The surface that this nanobody covers on its target, a diguanylate cyclase from Pseudomonadota, is built from helices, strands and the loops beside them. It combines a cluster of acidic side chains with hydrophobic patches and several arginines.

Target sequence: MPVWAALNAVRDGSARITHYIATWFDISARKADEQRISHLAQHDVRTDLPNRALCVERLRLALQQADRHKRRLAVLFIDLDRFKNINDSLGHHIGDAVLRSVSSQLQRGVRSGDTVSRMGGDEFVVILNQP

Starting nanobody: QVQLVETGGGLVQAGGSLRLSCAASGNISGVLRMGWYRQAPGKQRELVAAIHILDVELYADSVQGRFTISRDNAKNAVYLQMNSLTPEDTAVYFCNARIQRDYYSGEVADYWGQGTQVTVSS

Structure prediction before any mutation:
Amino acid sequence: MPVWAALNAVRDGSARITHYIATWFDISARKADEQRISHLAQHDVRTDLPNRALCVERLRLALQQADRHKRRLAVLFIDLDRFKNINDSLGHHIGDAVLRSVSSQLQRGVRSGDTVSRMGGDEFVVILNQP
Amino acid sequence: QVQLVETGGGLVQAGGSLRLSCAASGNISGVLRMGWYRQAPGKQRELVAAIHILDVELYADSVQGRFTISRDNAKNAVYLQMNSLTPEDTAVYFCNARIQRDYYSGEVADYWGQGTQVTVSS
Repeated sequence: MPVWAALNAVRDGSARITHYIATWFDISARKADEQRISHLAQHDVRTDLPNRALCVERLRLALQQADRHKRRLAVLFIDLDRFKNINDSLGHHIGDAVLRSVSSQLQRGVRSGDTVSRMGGDEFVVILNQP
Repeated sequence: QVQLVETGGGLVQAGGSLRLSCAASGNISGVLRMGWYRQAPGKQRELVAAIHILDVELYADSVQGRFTISRDNAKNAVYLQMNSLTPEDTAVYFCNARIQRDYYSGEVADYWGQGTQVTVSS
């Protein structure tokens, strides 16, 4: 049960403090906010795939595990042909739909321990722990 | 703005070696990858070699084992050592850098050098 007793303040940009009181303080909302912020910092907003930062973190761990267990892994670097032309001619709504479709297809092609990520633009990176 | 300047191209006999250099200047924060592409007359530009995240090296099948890419972060430079050259390696070689411009939107930009000619004579 994530509960706590503390006098703490909720702050925003210009307002230093709005109020507070309470002899105890439910920290469930704070944990949910921390999880949401972490997710946004580590995932691509268009596809919800891991972003570059999370991809690097996962690749680093996968390399350490592969070295420890004397195994190999595969890393796929995938660019979408003519994606800029699609965006320029058909609009960003169509381009975003293409990105999400590719994301779904790649995710169906891997196992639960593998990683599908988007680096930005038309680039995806796939980490296959047991190729 | 990012500027890429290639050097090291030229004429070499088959079996010989060349080393290409690419120096990057300008706003280079957020580089996702740097590498080399080439384009022979009448052909499409193709990837030759690249260095990506965590210094993962990528090579085209046709150059694997003969070419080696490396990077000097202090000089913001990338190098392509080309050994055992054949006339089929004759092309204009372009340096490329892909840079993440916006963390949240995932916008990237590709920057290219002007190219350097490599000619391998038989």

All structures and binding outcomes described here come from computation, and none has been measured. Residues are numbered sequentially along each chain, not by an antibody scheme. Each mutant is made from the best design so far and compared with it, and the mutations lie in the nanobody's binding loops, CDR1, CDR2 and CDR3.

What happens when L58->E puts an acid in CDR2?

Prediction: The mutation is computed to be strongly unfavorable. The leucine rests against target F77, while the glutamate mutant has no reliable binding pose. A negative charge may be poorly suited to a spot beside an aromatic ring on a partly acidic surface.

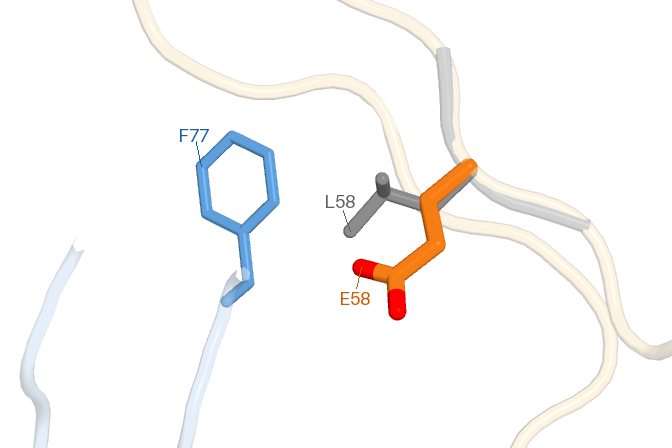
L58->E overlaid on the earlier pose near target F77, with the old side chain gray, the new one orange and target residues blue. These views use one predicted model apiece and draw its polar contacts as dashes; some don't hold up in repeat predictions, and the text doesn't count them.

How does CDR3 take the larger side chains of S105->I/G106->H?

Prediction: This pair is computed to be very unfavorable. Binder S105 only grazes target V45, R46 and R118, while binder G106 forms a backbone-to-backbone hydrogen bond with target G121. The mutant cannot be placed with confidence. Histidine may crowd that close approach, though the two mutations cannot be judged separately.

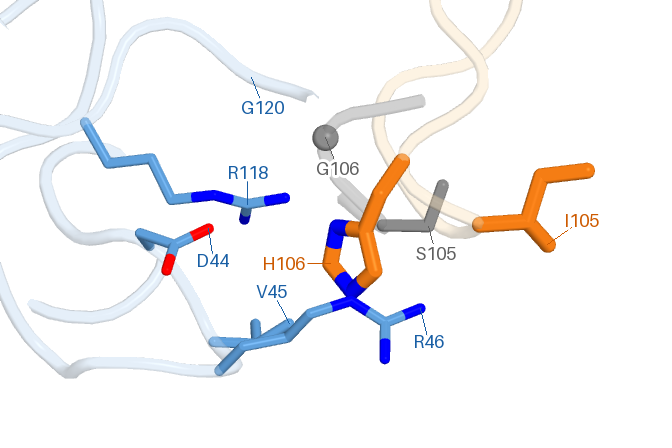
S105->I/G106->H overlaid on the earlier pose, with target D44, V45, R46, R118 and G120.

Can histidine stand in for a CDR3 arginine, as in R98->H?

Prediction: The swap is computed to be highly unfavorable. The arginine makes salt bridges with target D79, D122 and E123, and no convincing pose emerges without it. Histidine, shorter and mostly uncharged, probably cannot satisfy this acidic cluster.

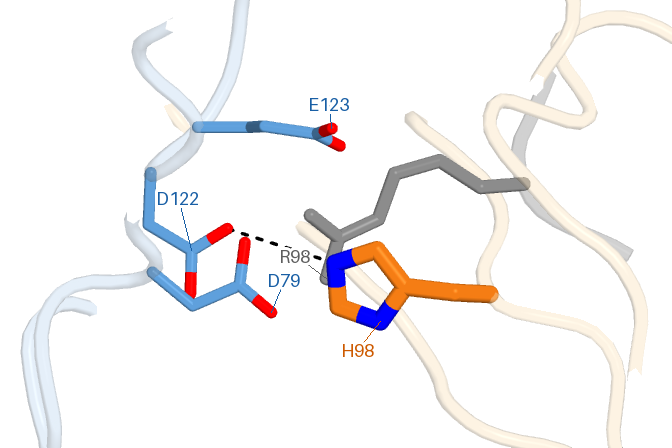
R98->H beside target D79, D122 and E123.

What about the same exchange in CDR1, R33->H?

Prediction: It too is computed to be strongly unfavorable. Binder R33 pairs with target D79 and E123, whereas the mutant's placement is uncertain. The acidic cluster appears to need both arginines.

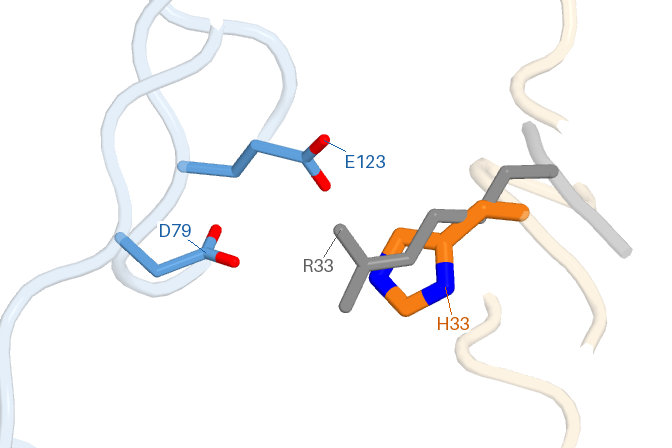
R33->H beside target D79 and E123.

What does a glutamate do in CDR2 with L54->E?

Prediction: The change is computed to be favorable, and it is carried forward. The leucine lies against target V56, L59 and R60. Glutamate preserves those contacts and adds a salt bridge to R60. Its methylene groups can still pack on the helix while its charged tip meets the arginine, which likely explains the gain.

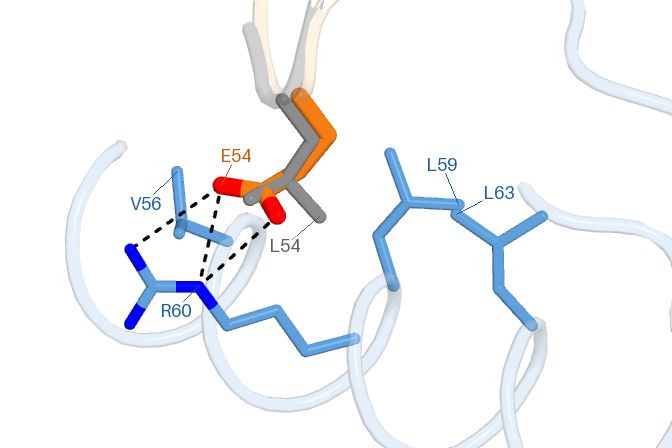
L54->E against target V56, L59, R60 and L63.

How does a larger ring fare in CDR2, with H52->Y?

Prediction: Tyrosine is computed to be unfavorable by a wide margin. The histidine touches target F77 and E123 and hydrogen-bonds to the latter. The mutant finds no dependable pose, perhaps because tyrosine is too long for this space.

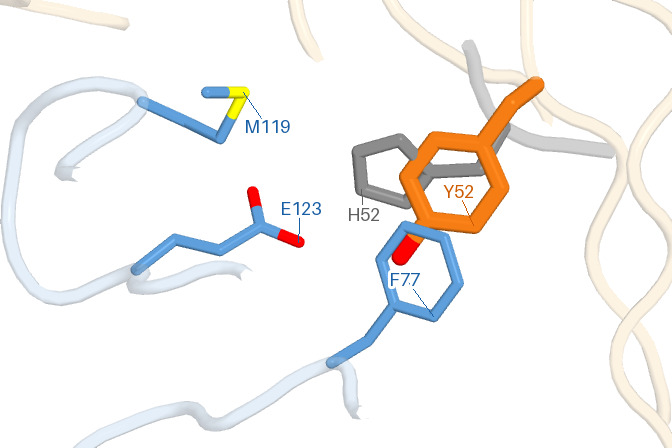
H52->Y overlaid on the earlier pose, with target F77, M119 and E123.

What follows when L32->N makes a CDR1 position polar?

Prediction: This mutant is computed to be favorable and becomes the best design so far. The leucine packs against target R52 and M119. Asparagine stays against M119 and hydrogen-bonds both to its backbone and to R52, while binder Q100 also settles against that arginine. An amide of similar size seems to use polar partners that leucine cannot.

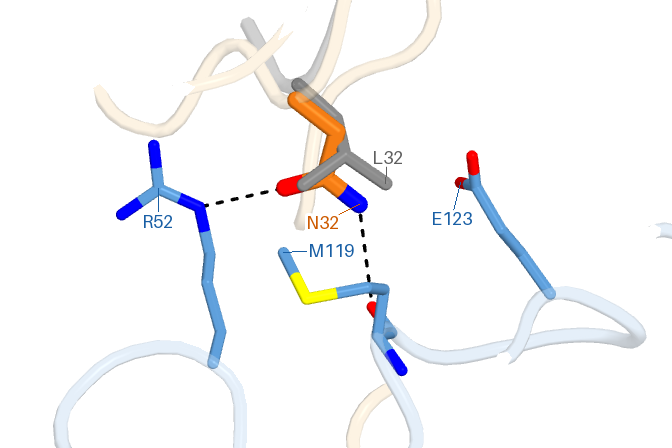
L32->N among target R52, M119 and E123.

Suppose the leucine returns along with a small CDR3 change, in N32->L/S105->T?

Prediction: Together they are computed to be unfavorable. Leucine again packs against target R52 and M119, but the asparagine's hydrogen bonds vanish, as does the contact of binder Q100 with target R52. Threonine, like serine, only brushes the target. Position 32 is the likelier cause, since that mutation undoes the previous gain.

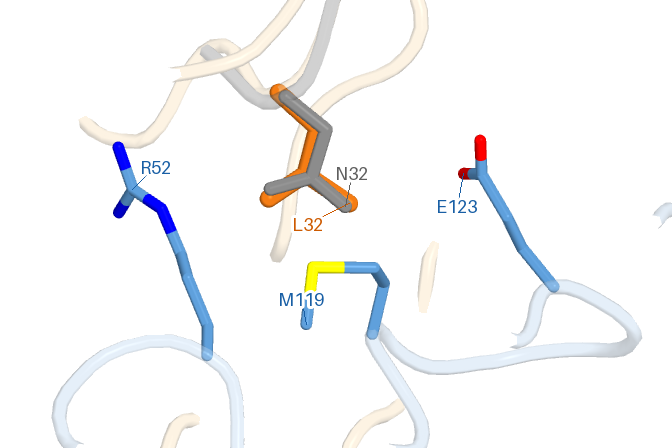
N32->L among target R52, M119 and E123.

Does the length of the CDR2 acid matter, as E54->D asks?

Prediction: Shortening it is computed to be very unfavorable. Glutamate lies along target V56, L59 and R60 and pairs with the arginine, but aspartate yields no trustworthy pose. With one methylene fewer, it probably brings its charge too near the hydrophobic residues and reaches R60 poorly.

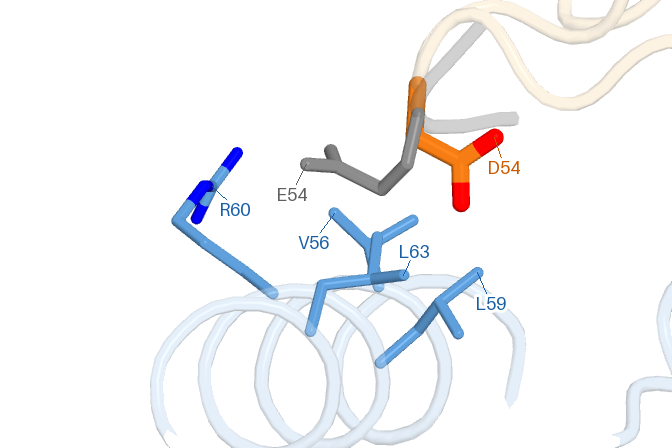
E54->D overlaid on the earlier pose, with target V56, L59, R60 and L63.

What comes of changing CDR1 and CDR2 at once with N32->V/E54->G?

Prediction: The combination is computed to be strongly unfavorable, and its pose is unresolved. Valine cannot make the asparagine's side-chain hydrogen bonds to target R52 and M119. Glycine has no side chain to cover target V56 and L59 or pair with R60. Either loss, or both, could be responsible.

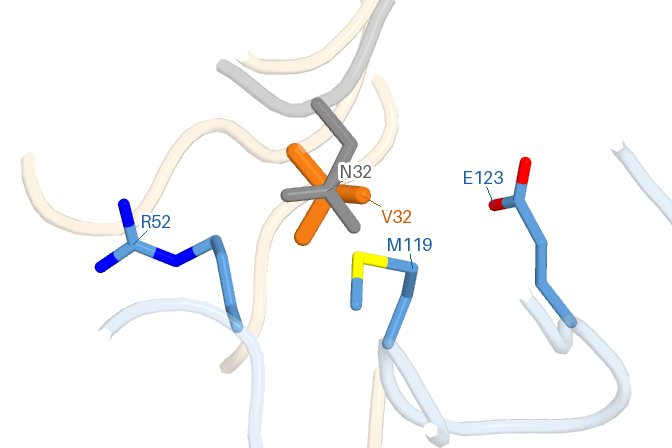
N32->V beside target R52, M119 and E123.

What if Y104->R adds a positive charge to CDR3?

Prediction: The effect is computed to be about neutral, and the tyrosine stays. Either side chain merely skims target V45, which may explain the tolerance. Elsewhere, binder Q100 gains a hydrogen bond to the backbone of target M119, while binder Y103 loses hold of target A41.

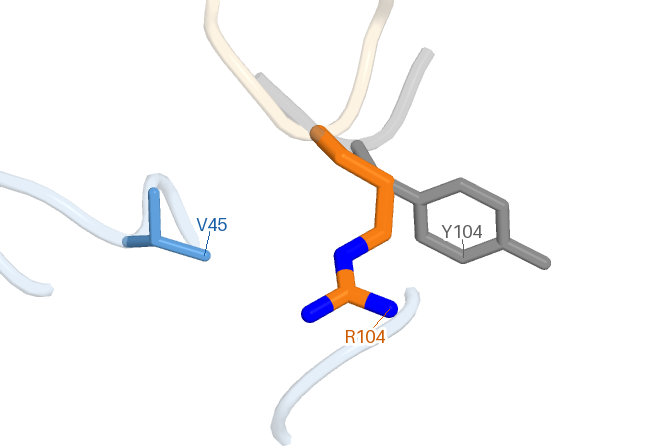
Y104->R near target V45.

How does H52->Y fare now that the binder carries N32?

Prediction: Once again it is computed to be highly unfavorable. This time there is a pose, in which tyrosine touches target F77 but lacks the histidine's packing and hydrogen bond with target E123. Binder L58 also leaves F77, consistent with the larger ring disturbing its neighbors.

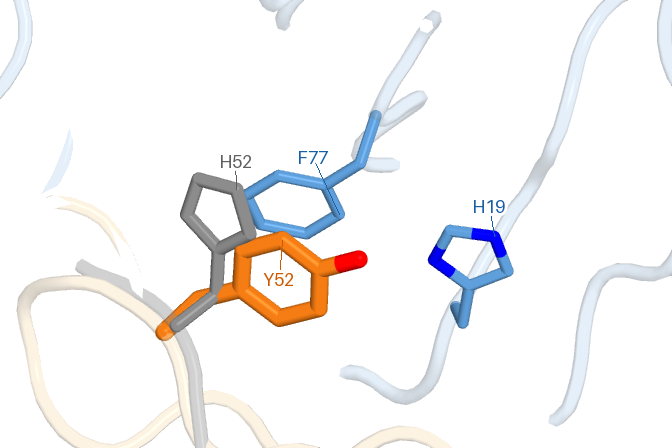
H52->Y with the old binder overlaid on the new pose, near target H19 and F77.

Can an aromatic residue serve in CDR1, with R33->Y?

Prediction: This replacement is computed to be strongly unfavorable. The arginine's salt bridges to target D79 and E123 give way to an uncertain pose. Both histidine and tyrosine can hydrogen-bond, so their results suggest that this position needs a positive charge on a long side chain.

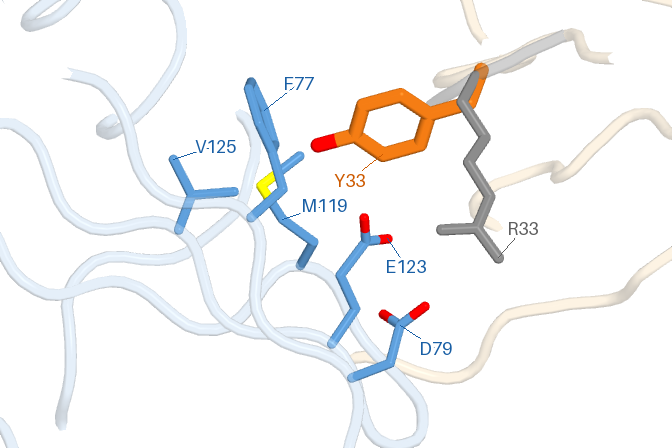
R33->Y overlaid on the earlier pose, with target F77, D79, M119, E123 and V125.

What does stiffening CDR3 with V108->P do?

Prediction: Proline is computed to be unfavorable. The valine sits against target G120, whereas proline makes no lasting contact and the nanobody shifts. Binder D102 gains a salt bridge to target R46, and binder Y103 meets target F83 and N87 but loses its hydrogen bond to target A41. Binder R33 and R98 both lose their salt bridges to target E123, which may outweigh the new contacts.

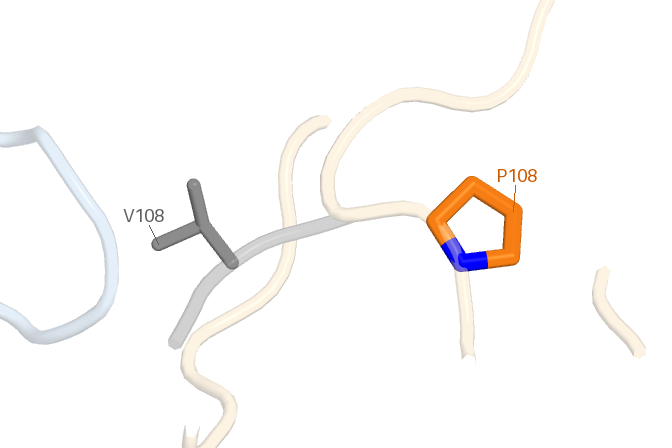
V108->P with the old binder overlaid on the new pose.

How does CDR3 respond to Y103->N/S105->M?

Prediction: The pair is computed to be roughly neutral and is not kept. The tyrosine packs against target A41 and A53 and hydrogen-bonds to the A41 backbone, while asparagine holds no stable contact. Methionine, like serine, hardly meets the target. Binder Q100 gains a hydrogen bond to the backbone of target M119, but the contacts do not clearly explain why so little changes.

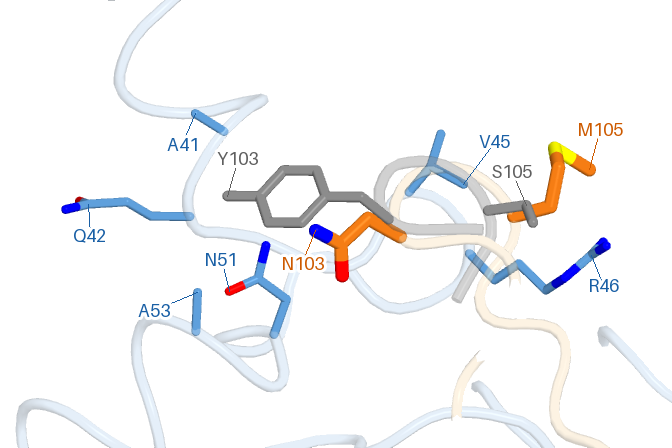
Y103->N/S105->M with target A41, Q42, V45, R46, N51 and A53.

What is the effect of L58->S/S105->T, with small hydroxyl side chains in CDR2 and CDR3?

Prediction: This mutant is computed to be favorable, and both mutations are kept. Serine gives up the leucine's contact with target F77, and threonine only grazes target D44, R46 and R118. Target E123 now hydrogen-bonds to binder N32 instead of binder H52, and binder Q100 bonds to the backbone of target M119. This rearrangement may account for the gain, but neither mutation can be credited alone. The result also suggests that the trouble with L58->E lies in the glutamate more than in the lost packing.

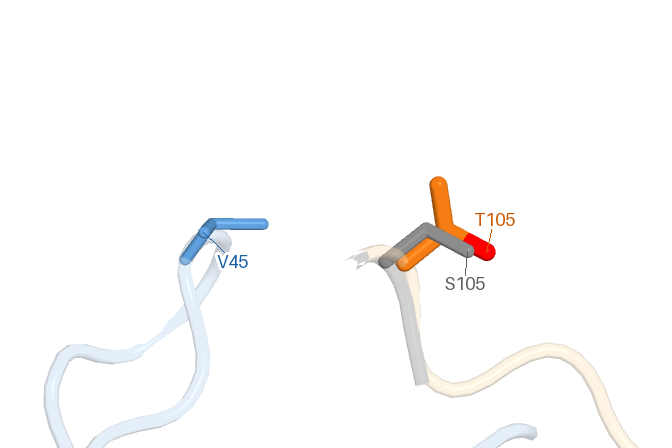
S105->T near target V45.

The best design overall carries L32->N/L54->E/L58->S/S105->T. It is computed to be far more favorable than the start, and its interface is predicted with confidence.

Final nanobody: QVQLVETGGGLVQAGGSLRLSCAASGNISGVNRMGWYRQAPGKQRELVAAIHIEDVESYADSVQGRFTISRDNAKNAVYLQMNSLTPEDTAVYFCNARIQRDYYTGEVADYWGQGTQVTVSS

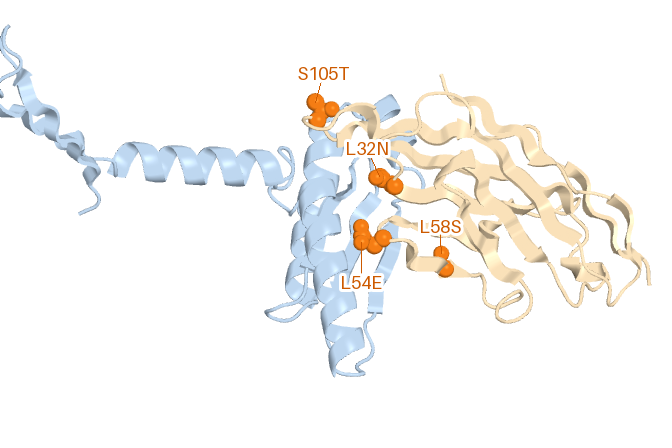
The final complex, with the target pale blue, the binder pale orange and the side chains that differ from the start as orange spheres.

Against this target, the predictions favor arginines at binder positions 33 and 98, facing the acidic cluster of target D79, D122 and E123. They favor asparagine at binder position 32, bonding to target R52, M119 and E123, and glutamate at 54, long enough to pack along the helix and pair with target R60. Histidine is preferred to tyrosine at binder position 52, beside target F77, and valine to proline at 108, against target G120. Binder G106 is probably worth keeping for its close backbone contact. Binder I53 and V56 supply hydrophobic packing, though neither is varied here.

Binder positions 103 to 105 appear more forgiving, and position 58 accepts a small polar residue. The predictions argue against replacing either arginine, shortening the acid at 54, placing glutamate at 58, enlarging the ring at 52 or putting proline at 108.